# A minibinder against a putative Streptomyces phosphothreonine lyase domain

The binder covered a surface of mixed character on its target, a putative phosphothreonine lyase domain-containing protein from Streptomyces. One target loop offered leucine, glycine and tryptophan, another offered serine, leucine and tyrosine, and nearby strands contributed lysines and arginines.

Target sequence: MPPTADGPASRAGLPPPKGLGWTDRVRAPERLDEGLDEFGNRVTGKWMPKGIDQDLWERIRGATIEGDLGTQSKVLKDYTRACVYTRDYRDLDDLRRILTALRKLGVRGWIDYKRDCDTARSLYGRGALYWHAPPGTVAIDVPPWSVGREMDREALNGSS

Starting binder, 84 residues: MKISVDEFFERLKKIIKENNFSEEIIKIYLSTKKDVKEKLKSGKASKKEIQEKLMLLLRNVAHQVPDDKRMEELEKLQELVLSS

Here is the predicted structure of the unmutated complex.
């Protein structure tokens, strides 16, 4: 296992990394309506498995199509990261159901969760994460520094 | 490459700054920029080696991007870096 999950290959002569972009998008059998939260934000979001490979992606893909995961899934062209979309970031029972299914499929490390509204706010990186799940668990914890929550509180106070 | 090294870093800097990317990505951006500039000044790295470093940086940024819009912006930069 390489010491850095997303680092370049360390040996000379290896081919360059594959191209950027998302590939292999799939949807669950039923479509779910989008809603808004009390701040007017879209309630959808996604678990973002990392450190995966094509075999694990194929299992995620199949489970999504069968309706056993979230509403939609997609993967990077290099198959190392995926998004597993959920209908409502506030529905912890549903989020935990999906998280449990991901663990059963073999996703073992940290799994971060990002709301679609945080992406719409152009927030990226660790501070933009709304939930996260420690390795091997189905616990859903608050990341230590969640900028999106701070922005929601500011919007409620009328500071925006 | 159909983009200069300087222009590549300016465009990527704008994307990173305008979209509140993490401190980790900012550090990787700065480290890569320093390394590439030093290698260009010294003449020790081939054009292919420079391309590989720029592509690695783009890949690190892309790994934090779940949306299509920012990914498309990064893909456009990739095309310019890989163009002959």
């Amino acid at each position: 296992m390489p010491p850095t999950a997303d680092g370049p290959a360390s040996r000379a002569g290896l081919p360059p990394p594959k191209g950027l972009g998302w590939t292999d998008r799939v949807r669950a059998p039923e479509r779910l309506d989008e809603g808004l939260d009390e701040f007017g934000n879209r309630v959808t979001g996604k678990w973002m498995p990392k450190g995966i490979d094509q075999d694990l992606w194929e299992r995620i893909r199949g489970a999504t199509i069968e309706g056993d995961l979230g509403t939609q899934s997609k993967v990077l062209k290099d198959y190392t990261r995926a998004c597993v979309y959920t209908r409502d970031y506030r529905d912890l029972d549903d989020l935990r159901r999906i998280l449990t299914a991901l663990r059963k499929l073999g996703v073992r490390g940290w799994i971060d969760y990002k709301r679609d509204c945080d992406t719409a706010r152009s927030l990226y990186g660790r501070g933009a994460l709304y939930w996260h799940a420690p390795p091997g668990t189905v616990a859903i914890d608050v990341p230590p520094w969640s900028v999106g929550r701070e922005m929601d509180r500011e919007a409620l106070n009328g500071s925006s | 490459m159909k983009i200069s090294v300087d222009e590549f870093f300016e465009r990527l800097k704008k994307i990173i700054k305008e979209n509140n990317f993490s401190e980790e990505i900012i550090k990787i951006y700065l480290s890569t920029k320093k390394d590439v500039k030093e290698k260009l000044k010294s003449g020790k790295a081939s054009k292919k080696e420079i391309q590989e470093k720029l592509m690695l940086l783009l890949r690190n940024v892309a790994h934090q991007v779940p949306d299509d819009k920012r990914m498309e912006e990064l893909e456009k930069l990739q095309e310019l870096v890989l163009s002959s």

All structures were computed, and each effect reflected a model's assessment of the interface rather than a measurement.

At the start, binder helices 3 and 4 lay against the target's P17–W22 loop, and the connection between them reached the basic strand residues. The end of binder helix 1 and the following loop met target S122–G125. Each mutant was made from, and compared with, the best design so far, called the baseline.

## Contacts with target L123 and L20

What N20R did was boost predicted binding, and this mutant became the baseline. Arginine in this binder loop rested against target L123, as asparagine had, while binder R70 gained a hydrogen bond to target Y124. The longer aliphatic stem may have covered the leucine better, although the partner at position 20 was unchanged.

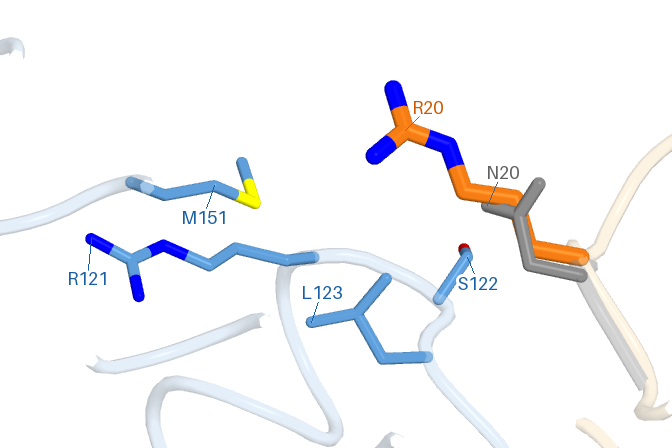
Binder mutation N20R, with the old side chain in gray, the new one in orange, and target R121, S122, L123 and M151 in blue. Throughout, dashed lines are the polar contacts of just the one model drawn; some don't hold up in repeat predictions, and the text doesn't count them.

If M55F were made, the model indicated, binding would probably be improved. Methionine at this helix 3 position had no stable contact with the target, whereas phenylalanine reached target L20. Binder R59 also settled against L20, though R70 lost its hydrogen bond to target Y124. A rigid, nonpolar ring plausibly buried the leucine better than a flexible methionine. The mutation joined N20R in the baseline.

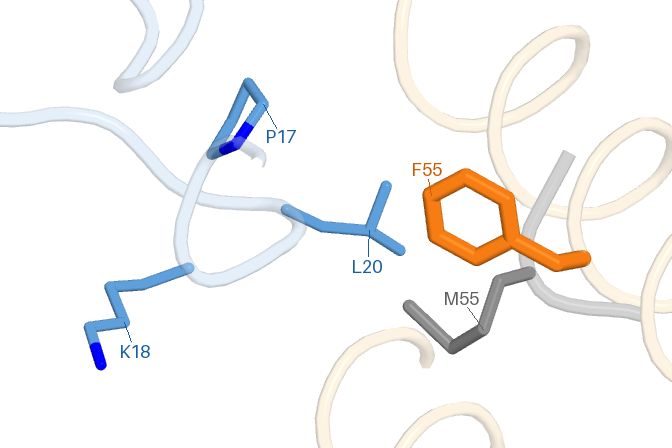
Binder mutation M55F with target P17, K18 and L20.

## The basic strands and target W22

Mutant P66A was predicted to be strongly affinity-lowering and was dropped. In the loop between binder helices 3 and 4, proline had touched target K46, M48 and Y124, with backbone hydrogen bonds to W22 and K74. Alanine kept only the K46 contact and the K74 bond. It apparently left surface uncovered, a loss that a new contact between binder E75 and target G21 did not offset.

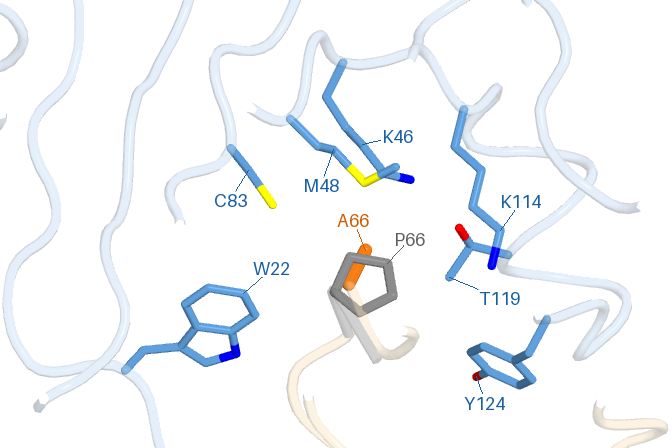
Binder mutation P66A among target residues including W22, K46, M48 and Y124.

The computed effect of M71H was a sharp reduction in binding. Methionine in binder helix 4 had lain against target G21 and W22, and the histidine mutant could not be placed reliably on the target. A shorter, more polar ring may have suited this patch poorly, and M71 was retained.

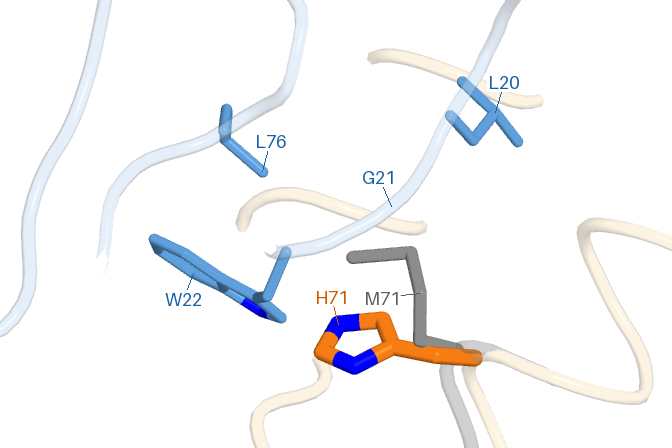
The M71H mutant laid onto the baseline pose, with target L20, G21, W22 and L76.

## The loop around target Y124

Had F21Y been adopted, binding would probably have been severely compromised, according to the model. Phenylalanine in the binder loop after helix 1 had leaned on target Y124, but tyrosine met target V147 and M151 instead. Binder R20 lost target L123, and binder R70 lost its S122 hydrogen bond and Y124 packing, although binder E75 gained target G21. Accommodating the added hydroxyl seemed to have rearranged this side of the interface.

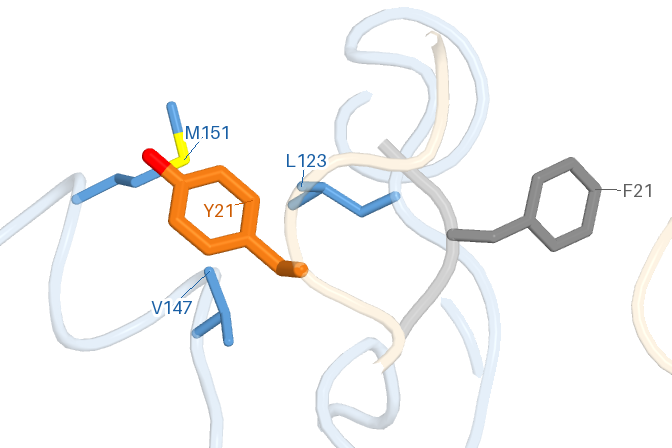
Mutation F21Y, with the baseline binder laid onto the new pose beside target L123, V147 and M151.

Mutant F21W was likewise classed by the prediction as strongly affinity-lowering. Tryptophan only grazed target Y124, and binder R70 again lost its contacts with target S122 and Y124, while binder E75 gained target G21. The larger ring probably fitted badly where phenylalanine had sat, and the baseline kept F21.

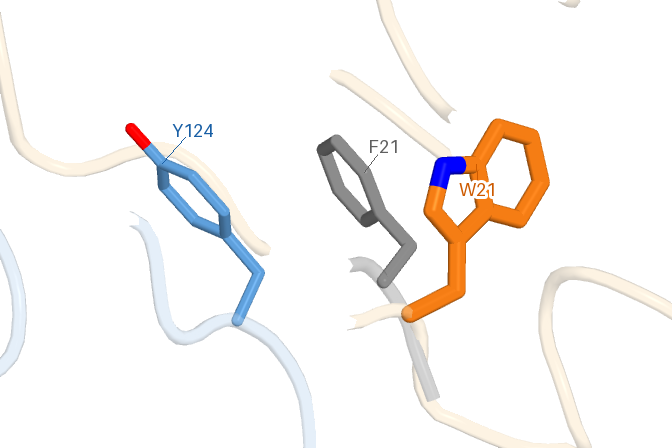
Binder mutation F21W with target Y124.

What R20N and E24N did together was greatly reduce predicted binding. The restored asparagine only skimmed target S122, L123 and Y124, and binder R70 lost its hydrogen bond to S122. In binder helix 2, position 24 lost a marginal contact with target R126. The decline agreed with the earlier benefit of arginine, but its size could not be assigned to either mutation, and neither was kept.

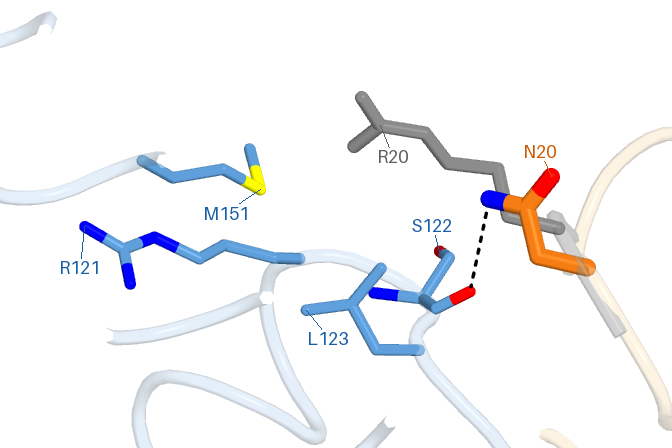
Binder mutation R20N with target R121, S122, L123 and M151.

## Contacts along both target loops

With E75M in place, modelled binding was severely compromised. Glutamate in binder helix 4 had touched target L20 and formed a salt bridge with target K77. The mutant yielded no dependable binding arrangement and was discarded. Methionine could have supplied nonpolar contact but no negative charge, suggesting that the salt bridge mattered.

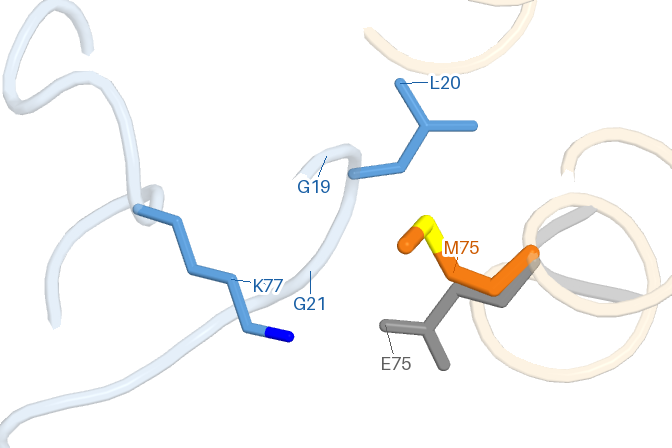
The E75M mutant laid onto the baseline pose, with target G19, L20, G21 and K77.

The double mutant N19D/F21H was predicted to be strongly affinity-lowering and was also set aside. N19 in binder helix 1 had hydrogen-bonded to target S122 and rested against S122 and Y124, with binder F21 also on Y124. The mutant's placement was too uncertain to read new contacts. Added charge and polarity may have been unwelcome beside the tyrosine, but the two effects were not separated.

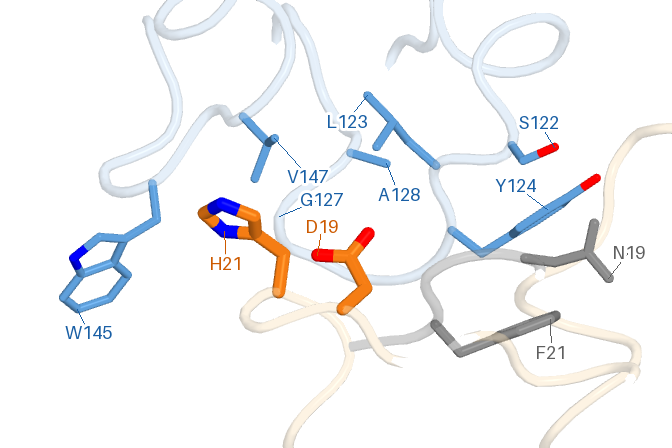
The N19D/F21H mutant laid onto the baseline pose, near target residues including S122, L123 and Y124.

What M71W did was cut predicted binding steeply, leaving the baseline unchanged. Where binder M71 had fitted against target G21 and W22, tryptophan gave no trustworthy pose. Since histidine had also fared badly, the site may have needed a slender, flexible side chain.

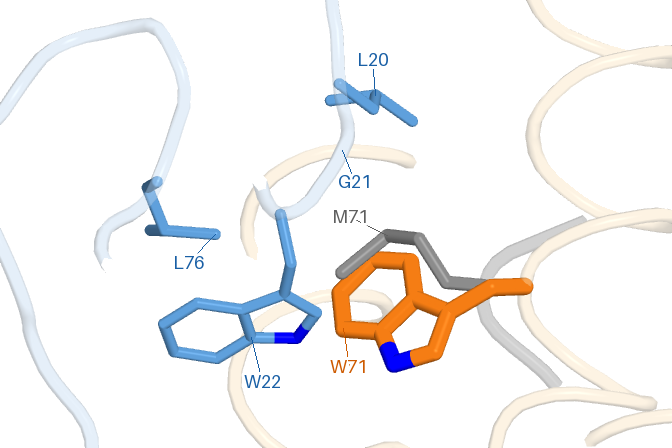
The M71W mutant laid onto the baseline pose, with target L20, G21, W22 and L76.

If E24P and F55S were made together, binding was expected to be compromised, so neither was carried forward. Proline in binder helix 2 brushed target R126 much as glutamate had, while serine at binder position 55 no longer reached target L20. Binder Q64 also lost its hydrogen bond to the target G125 backbone, and binder Q78 lost target G19. Removal of the ring was a plausible cause, given M55F, but proline could also have strained its helix.

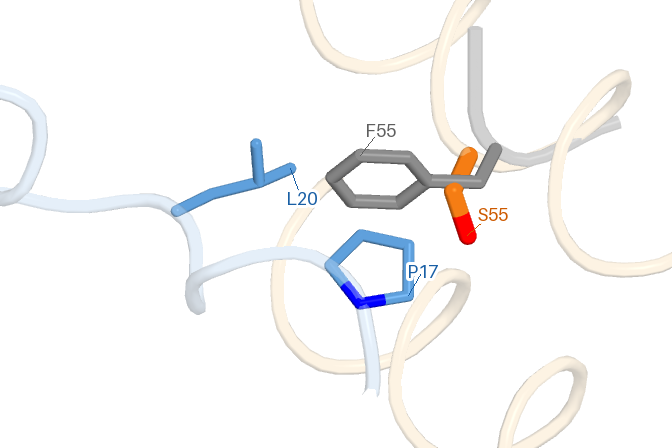
Binder mutation F55S with target P17 and L20.

Mutant L58I emerged from the calculation as strongly affinity-lowering and was rejected. Both isomers made only glancing contact with target L20 from helix 3, yet binder F55 and R59 both lost their packing against that leucine. Isoleucine branches closer to the backbone and may have disturbed the helix or the placement of its neighbors.

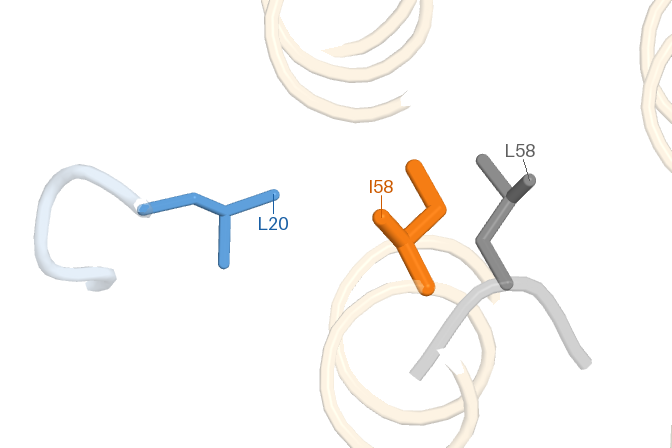
Binder mutation L58I with target L20.

The predicted result of M71F was a large reduction in binding, and methionine again stayed. No reliable pose emerged to replace the contacts of binder M71 with target G21 and W22. Because phenylalanine is nonpolar, polarity alone could not explain the losses at this position, and ring shape was the likelier common problem.

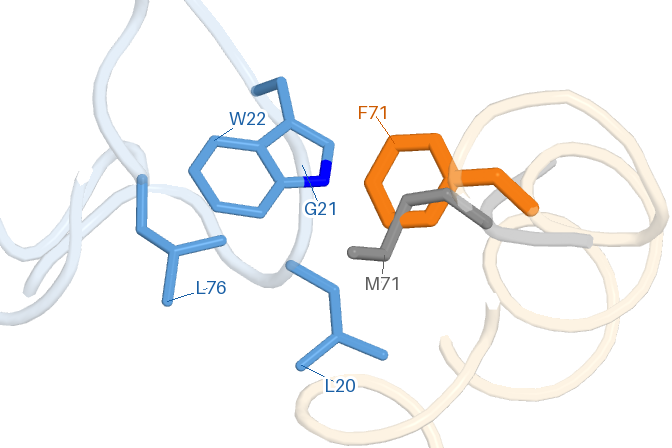
The M71F mutant laid onto the baseline pose, with target L20, G21, W22 and L76.

Had N19H been adopted, binding would have been compromised, by the model's estimate. Histidine in binder helix 1 still lay against target S122 and Y124 but lacked asparagine's hydrogen bond to S122. Binder R70 also switched its hydrogen bond from target S122 to Y124. The small amide seemed better shaped to engage the serine.

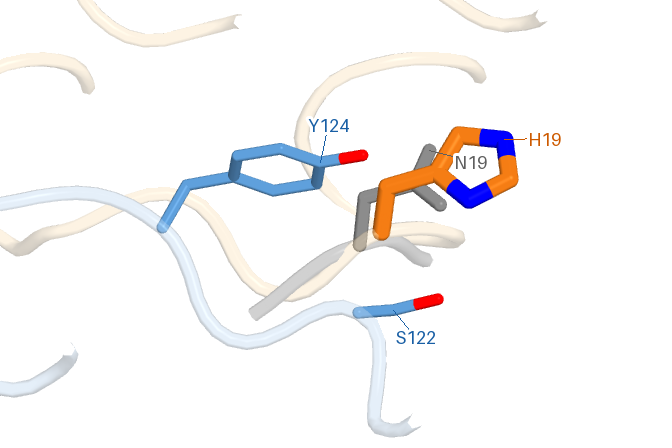
Binder mutation N19H with target S122 and Y124.

## The strand lysines and target G19–L20

The double mutant P66D/Q78E was predicted to be affinity-enhancing and became the baseline. Aspartate in the binder loop gave up proline's contacts with target W22, M48 and Y124 but kept the backbone hydrogen bond to K74. Unlike alanine, it supplied replacements: it nestled against target K46, K114 and T119, forming salt bridges with the lysines and a hydrogen bond with the threonine, despite the like charge of target D116 nearby.

In binder helix 4, E78 preserved glutamine's contacts with target G19 and L20, including the hydrogen bond to the L20 backbone, and E75 gained target G21. The contacts pointed to charge pairing at position 66 as a possible explanation, but neither mutation was tested alone.

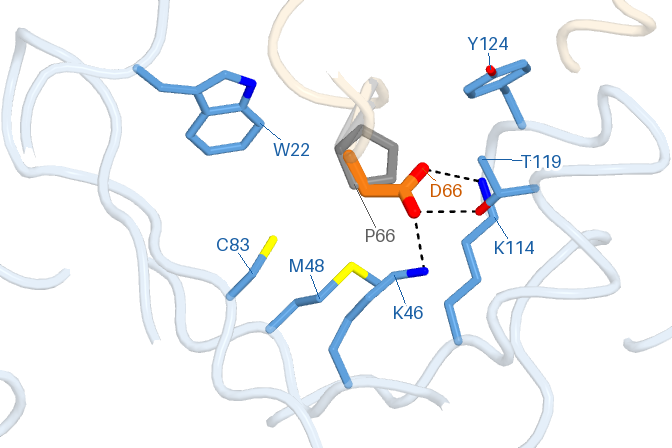
Binder mutation P66D among target residues including K46, M48, K114, T119 and Y124.

## The interface as a whole

The best design carried N20R, M55F, P66D and Q78E. Its interface was modelled with confidence, and its predicted binding was far better than that of the starting binder.

Final binder sequence: MKISVDEFFERLKKIIKENRFSEEIIKIYLSTKKDVKEKLKSGKASKKEIQEKLFLLLRNVAHQVDDDKRMEELEKLEELVLSS

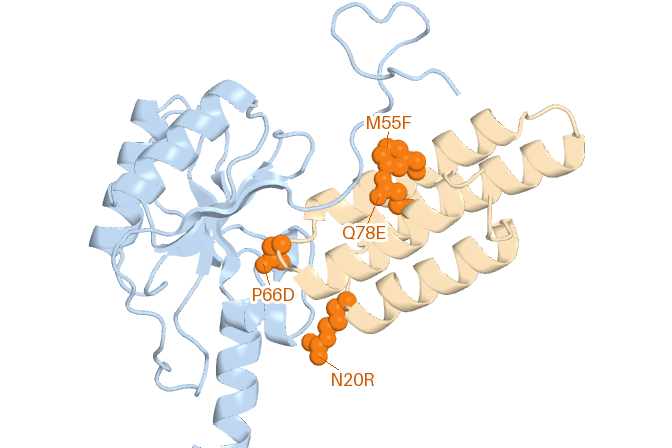
The final complex, with the target in pale blue, the binder in pale orange and the mutated side chains as orange spheres.

Against target S122–Y124, the predictions favored a hydrogen-bonding asparagine at binder position 19, arginine at 20 and phenylalanine at 21. Around target L20–W22, they favored phenylalanine at binder position 55, a supporting leucine at 58, flexible methionine at 71 and glutamate at 75, paired with target K77. Aspartate at binder position 66, facing target K46 and K114, was favored in combination with glutamate at 78. On the binder, they argued against rings at 71, tyrosine or tryptophan at 21, histidine at 19, isoleucine at 58, alanine at 66 and exchanging the charge at 75 for methionine.